Q: The target is a C-type lysozyme inhibitor domain-containing protein from Paracoccus: MKLHILPAALFPVLLLTACQAPPTSPRPTGQLPFMGSWDCGATTMTFTPDSYQPSVDAQPMTIRSFSTQNRVTTMTLDDGAVIEVQSQNDNQINWMSQSTGDSFVCTRIAG

The starting binder is a nanobody: QLQLVESGGGLVQAGGSLRLSCTASGSADQMGWFRQGPGKEREFVAVIALGNGFTYYVDSVKGRFTISRDNAKNTLYLQMNSLKSEDTAVYYCAAKTRESQLYRYWGKGTRVTVSS

A model of the two together, with the target as the first chain:
């Protein structure tokens, strides 16, 4: 009888405090401040509610999950890469890659 | 051609502090510090966007290292506190322009050795 001690265990048992990969978050409904297209200098990036296109010539990648904390949105892409976006204001974002330290300051493209 | 010159490396005991400097000969869009420890690949440590002051750190140095810049001197700093033996590395200053996806300008590096 261990219910009281490990309800969560809910059977993963194996749990978890786990490496803190967040559980699948609900997909935000279309209202994130960084949706749209962005001039990042060397590249133009486009975000939709379910995809991320890192350049105009690249295939869009599916965004598997979102997590927002302290105005930074962390996104896991379908290849496992993790990127972060912080809105500086309505027309400027900071984009970063957790894996590489690559970063861009991007300006919204109207339209 | 942007030139970067680092200084400030040295030998320091664990728990100690060191401040690295990097003087740049011209303008950049972003600058940062990278390091390569013995037998390891080069990794980023901290970067700063020069237009808006945004900073980003690798998790292992958050709370211990601070990147900053003196706009008047075109000088980038890395304040390193609470140093650990795993911080032993050659530290490189790097810069990129807005037109580049990659850091294309690199200093020659300055060595930091943290002794226990």
């Amino acid at each position: 009888m261990k219910l009281h001690i490990l309800p969560a265990a809910l059977f993963p048992v194996l749990l978890l405090t786990a490496c803190q990969a967040p559980p699948t978050s609900p997909r935000p409904t279309g209202q994130l401040p960084f949706m749209g297209s962005w001039d990042c200098g060397a590249t133009t990036m486009t975000f939709t509610p379910d995809s991320y296109q890192p350049s105009v010539d690249a295939q869009p990648m599916t965004i598997r999950s979102f997590s927002t904390q302290n105005r930074v949105t962390t996104m896991t892409l379908d290849d496992g890469a993790v990127i972060e976006v912080q809105s500086q204001n309505d027309n400027q974002i900071n984009w970063m890659s957790q894996s590489t330290g690559d970063s861009f300051v991007c300006t919204r493209i109207a339209g | 051609q942007l030139q970067l010159v680092e200084s400030g490396g040295g030998l320091v005991q664990a728990g100690g502090s060191l401040r690295l400097s990097c003087t740049a000969s011209g303008s950049a869009d972003q600058m940062g510090w990278f390091r390569q420890g013995p037998g390891k690949e080069r990794e980023f440590v901290a970067v700063i966007a020069l237009g808006n002051g945004f900073t980003y750190y690798v998790d292992s140095v958050k709370g211990r290292f601070t990147i900053s810049r003196d706009n008047a001197k075109n000088t980038l700093y890395l304040q390193m506190n609470s140093l650990k033996s795993e911080d032993t590395a050659v530290y490189y200053c790097a810069a990129k322009t807005r037109e580049s996806q990659l850091y294309r300008y690199w200093g020659k590096g300055t060595r930091v050795t943290v002794s226990s």

Where do they meet?

A: Mostly on the target's strands, around D39, E84–M96 and G101–V105, and on adjoining loop residues such as G41 and A42. The nanobody uses all three CDR loops and framework residue F44. Numbering is sequential along each chain, with no antibody scheme. All structures and binding effects here are computed, not measured.

Q: What does Q30N do in the binder's CDR1?

A: Q30 rests against target S103 and hydrogen-bonds to it. The variant is less likely to bind, by the model, so the start remains the incumbent, the best design so far. N30 cannot be placed reliably, which leaves the cause unclear.

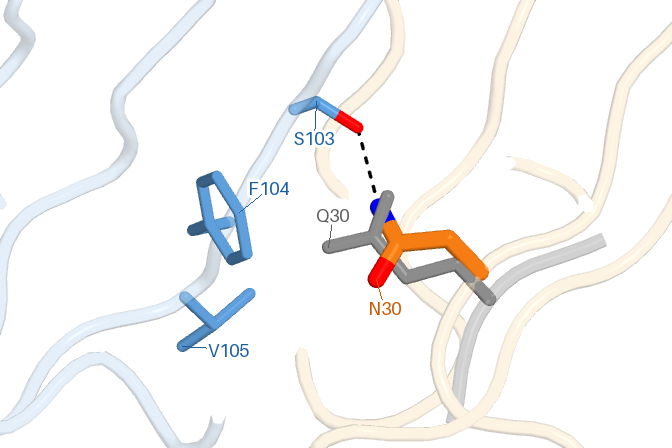
Q30N beside target S103, F104 and V105, with the old side chain gray, the new one orange and the target's residues blue. Each close-up shows one of several predicted models, with close polar atoms joined by dashes; the text counts only contacts that most of the models share.

Q: And L102S, in CDR3?

A: L102 has no consistent contact with the target. The model rates the variant more likely to bind, and it becomes the incumbent. S102 only grazes target D102, so contacts explain little; a small polar residue may suit this peripheral position better than leucine.

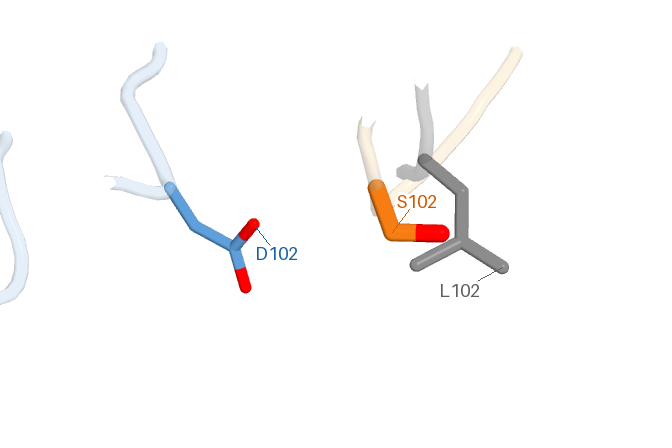
L102S beside target D102.

Q: What does Q30N do with serine now at 102?

A: Q30 still touches and hydrogen-bonds to target S103. Binding is again predicted to be less likely, and the change is dropped. N30 keeps the hydrogen bond but loses the packing, which suggests that the shorter side chain covers too little surface.

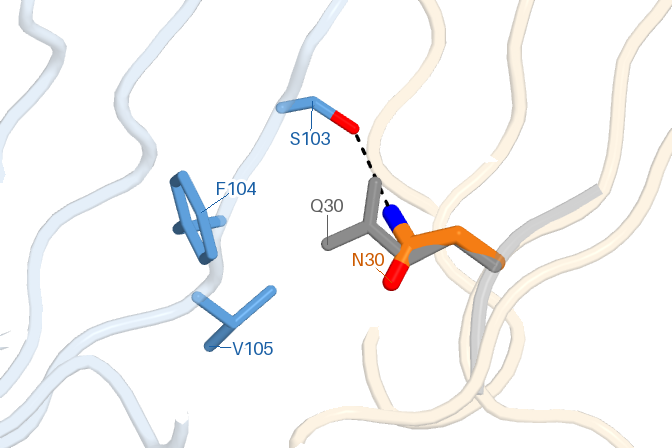
Q30N in the L102S background, near target S103, F104 and V105.

Q: How about Q30I?

A: This replaces the amide that bonds to target S103 with a branched hydrocarbon. By the model it is more likely to bind, and the change is carried forward. I30 lies against target S103 and F104, while binder N52 gains contact with target Q88 and binder Y103 bonds to the backbone of target G101. Nonpolar packing appears to outweigh the lost hydrogen bond.

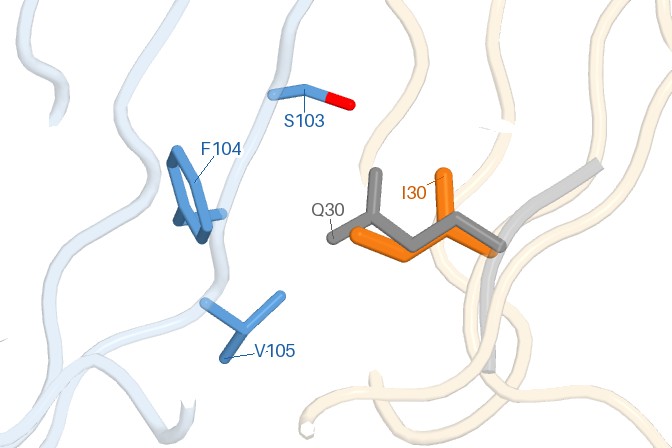
Q30I with target S103, F104 and V105.

Q: What happens with F54Y, in CDR2?

A: F54 lies across target Q86, N94 and M96. The predicted chance of binding is about the same, so the incumbent stays. Y54 keeps Q86 and N94, while M96 now meets binder F44. Binder Y56 shifts its hydrogen bond from target E84 to Q98. These trades may cancel.

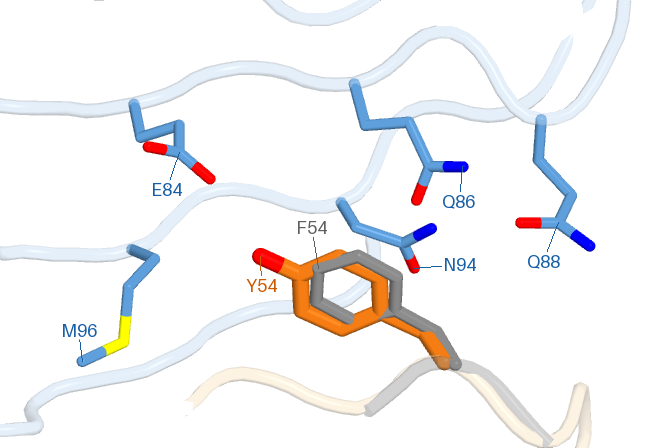
F54Y among target E84, Q86, Q88, N94 and M96.

Q: And F54W?

A: A larger ring system replaces the phenyl on target Q86, N94 and M96. This variant is more likely to bind in the model and becomes the incumbent. W54 hydrogen-bonds to Q86 and covers target N94, M96 and S103, and binder F44 also meets M96. The indole probably suits these strands by combining a broad face with a hydrogen-bond donor.

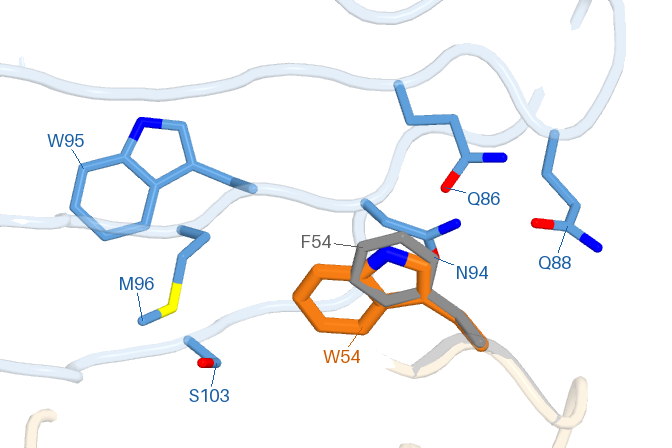
F54W with target Q86, N94, M96 and S103.

Q: What about S100P, in CDR3?

A: S100 just brushes target A42 and F104. The model makes this variant far less likely to bind, so serine stays. P100 has no stable contact, binder R98 loses its bonds to the backbone of target D39 and A42, and binder E99 leaves target G41. Proline's constrained backbone may distort the loop.

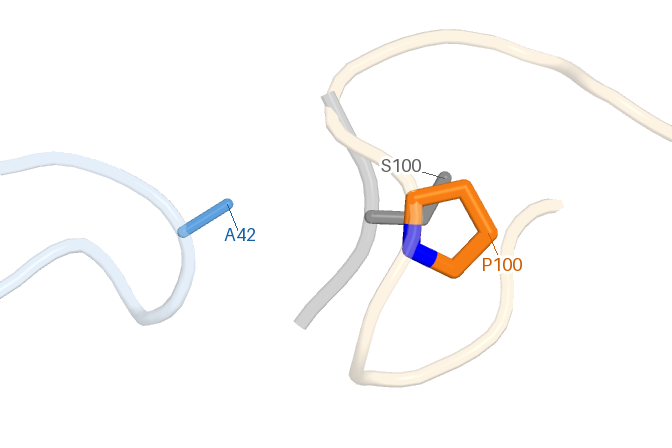
S100P beside target A42.

Q: How does Q101Y fare?

A: Binder Q101 sits on target A42 and hydrogen-bonds to its backbone. The prediction is essentially unchanged, and glutamine is kept. Y101 spreads over target A42, T43 and F104 without that bond, so wider packing may simply compensate.

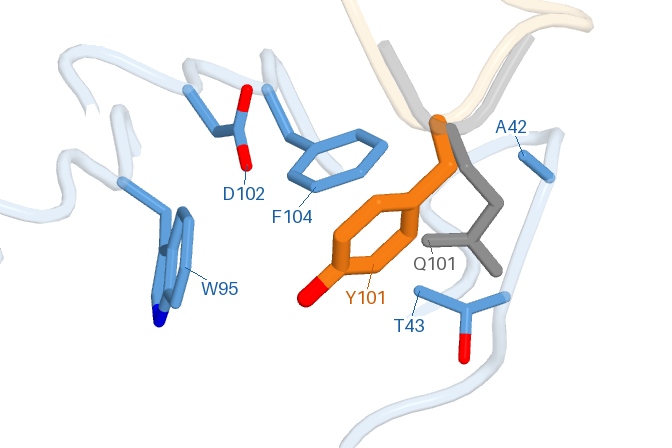
Q101Y near target A42, T43 and F104.

Q: And N52G, in CDR2?

A: N52 leans on target Q88 and hydrogen-bonds to Q92 and N94. Binding becomes far less likely, by the model, and the incumbent stands. G52 scarcely reaches Q88, and binder R98 loses its backbone bond to target A42. Removing the amide probably costs a polar anchor, and glycine may also loosen the loop.

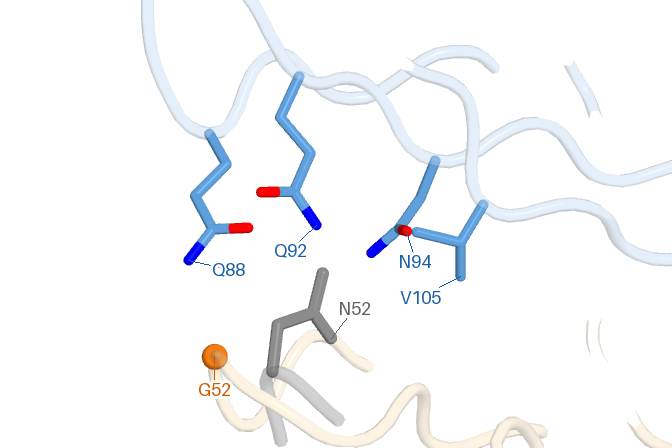
N52G with target Q88, Q92, N94 and V105.

Q: What does R98Q do in CDR3?

A: R98 forms a salt bridge with target D39, lies along D39, C40 and G41, and hydrogen-bonds to the backbone of D39 and V105. Its own backbone pairs with that of target A42. The variant is predicted to be about as likely to bind, and is not adopted.

Q98 keeps the A42 and V105 bonds and settles against target F104 and V105. Binder Q101 moves from target A42 to F104, binder F34 reaches target G101, and binder N52 leaves target Q88. The salt bridge seems replaceable when other contacts form.

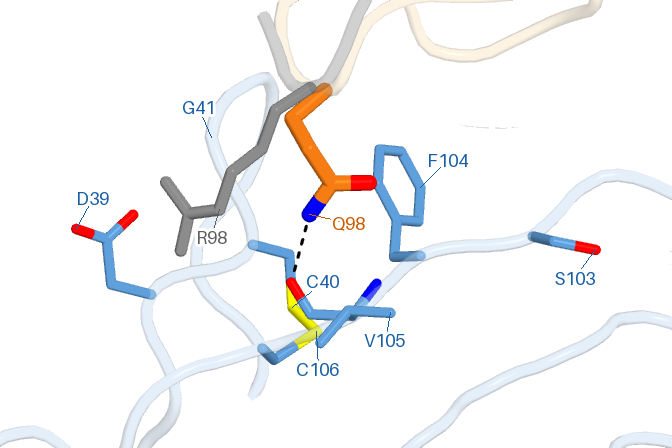
R98Q among target D39, C40, G41, F104 and V105.

Q: What about Q101M?

A: Methionine removes the amide from a binder residue that touches and bonds to target A42. The model sees no real difference, so Q101 remains. M101 contacts target A42, T43 and F104, and binder F34 meets target G101. As with tyrosine, packing apparently offsets the missing bond.

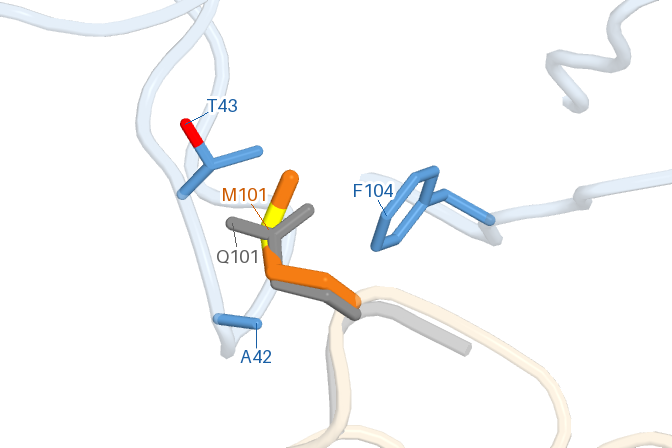
Q101M beside target A42, T43 and F104.

Q: And N52F?

A: An aromatic ring replaces the amide that engages target Q88, Q92 and N94. This variant is far less likely to bind, by the model, and is set aside. F52 rests on Q92 without hydrogen bonds, and binder W54 loses target S103, although binder I30 and F44 gain target V105 and T100, respectively. Together with glycine, this suggests that the position needs hydrogen bonding that bulk cannot replace.

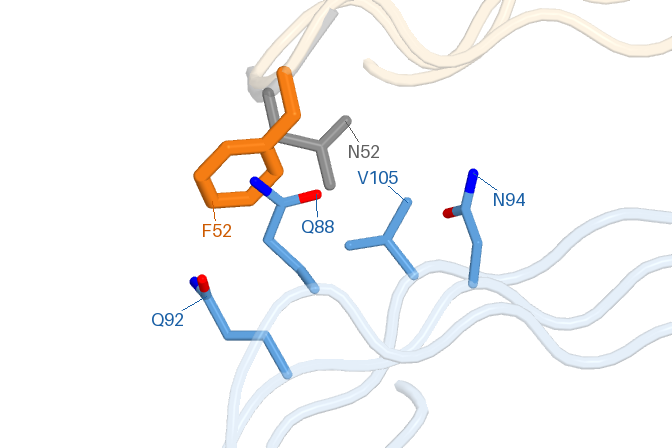
N52F with target Q88, Q92, N94 and V105.

Q: What happens with A49I, near the start of CDR2?

A: A49 makes only glancing contact with target V105. Predicted binding is far less likely, so alanine stays. I49 presses on target N94 and V105, and binder F44 and W54 add packing on target T100 and Q86, respectively. However, binder N52 loses its bond to target Q92, and W54 leaves target S103. The larger side chain probably displaces its neighbours.

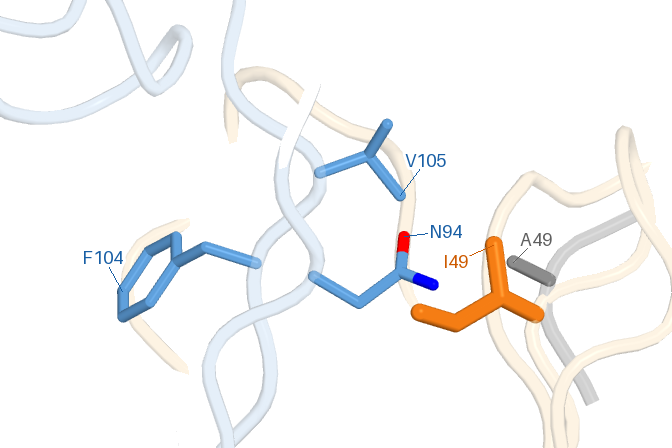
A49I near target N94, F104 and V105.

Q: How does R98P compare?

A: Binder R98 spans target D39 to A42 and bonds to V105. The model finds the variant less likely to bind, and arginine is retained. P98 keeps only the backbone bond to A42. Binder E99 loses target G41, and binder Q101 trades target A42 for F104. Unlike glutamine, proline seems to offer little in place of arginine's contacts.

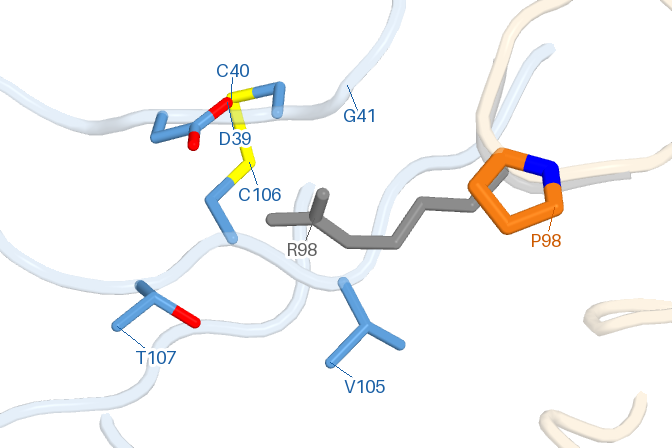
R98P among target D39, C40, G41 and V105.

Q: And Y103N, further along CDR3?

A: Y103 skims target G101, D102 and S103. The variant comes out roughly level in the model, leaving the incumbent in place. N103 grazes only D102. Binder K96 loses its bond to the backbone of target S103, and binder N52 and E99 lose packing on target Q88 and G41, respectively, so those contacts may contribute little.

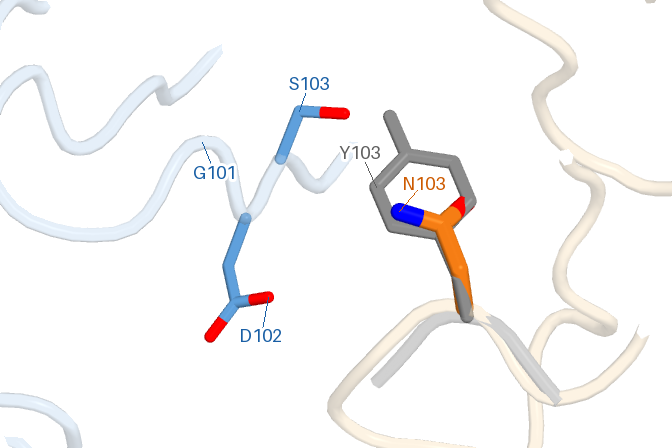
Y103N beside target G101, D102 and S103.

Q: What about reversing a charge with E99R?

A: Binder E99 rests on target G41. The modelled likelihood of binding hardly moves, and the change is not kept. R99 lightly touches target G41 and A42, while binder F34 gains target G101. Neither residue makes a salt bridge to the target, which may explain the tolerance.

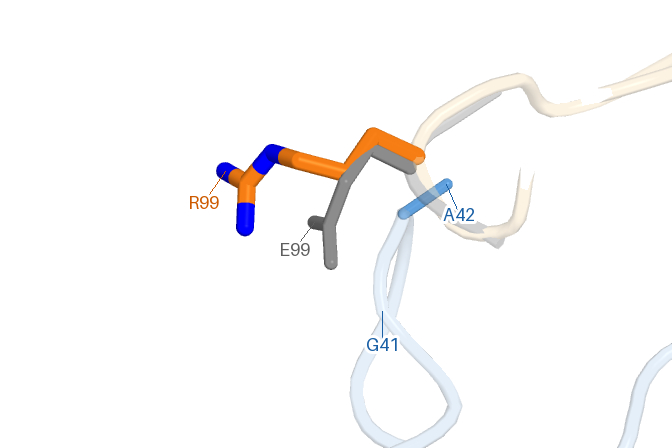
E99R near target G41 and A42.

Q: What does I30T do in CDR1?

A: I30 lies against target S103 and F104. With threonine, the design is far less likely to bind, by the model, so isoleucine stays. T30 hardly reaches S103. Binder N52 and E99 lose their packing, and binder Q101 loses its bond to target A42. A smaller, more polar side chain probably cannot cover this patch.

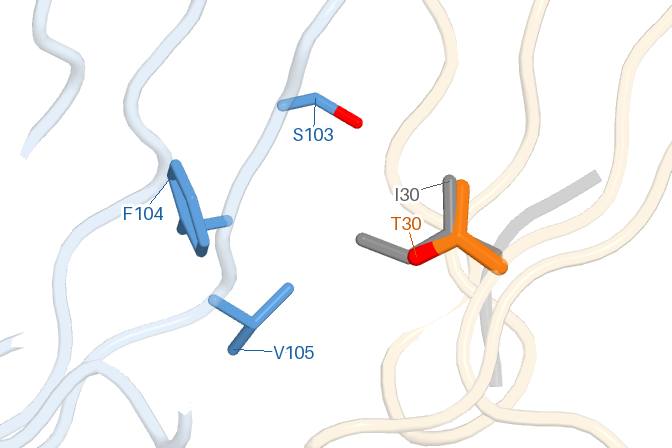
I30T with target S103, F104 and V105.

Q: And E99D?

A: This shortens the acidic side chain resting on target G41. The variant is about as likely to bind as the incumbent in the model, and E99 is retained. D99 just brushes target G41 and A42, again suggesting that little depends on this side chain.

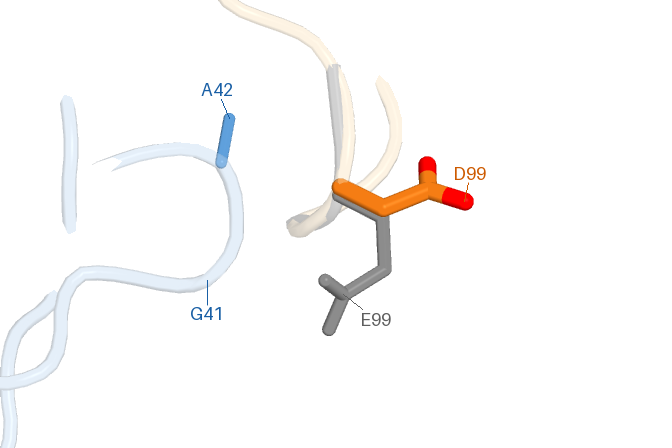
E99D near target G41 and A42.

Q: Which design is best overall?

A: The one carrying L102S, Q30I and F54W. By the model, it is far more likely to bind than the start, and its interface is confidently predicted.

Its sequence is: QLQLVESGGGLVQAGGSLRLSCTASGSADIMGWFRQGPGKEREFVAVIALGNGWTYYVDSVKGRFTISRDNAKNTLYLQMNSLKSEDTAVYYCAAKTRESQSYRYWGKGTRVTVSS

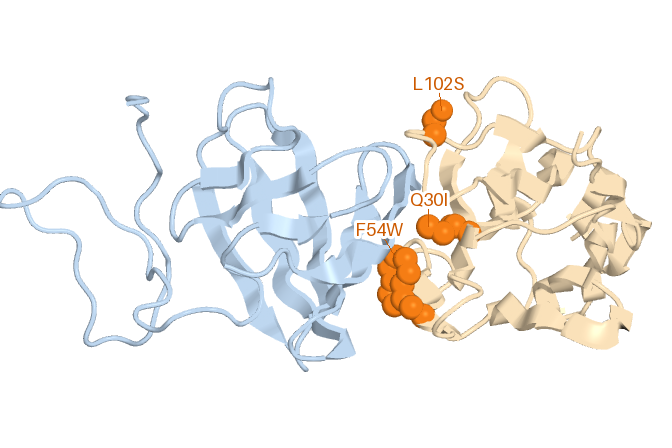
The whole final complex, with the target pale blue, the binder pale orange and the side chains that differ from the start as orange spheres.

Q: What does this target want from a binder?

A: The predictions favor nonpolar isoleucine at binder position 30, against target S103 and F104, and tryptophan's broad, hydrogen-bonding ring at 54, over target Q86, N94 and M96. They favor asparagine's amide at 52 for target Q92 and N94, with a small residue at 49 to leave it room.

In CDR3, they favor a long polar side chain at 98, arginine or glutamine, that reaches the backbone of target V105, and serine over leucine at 102. Binder positions 99, 101 and 103 tolerate the changes tried. The changes to avoid are short polar residues at 30, bulk at 49, loss of the amide at 52, and proline at 98 or 100.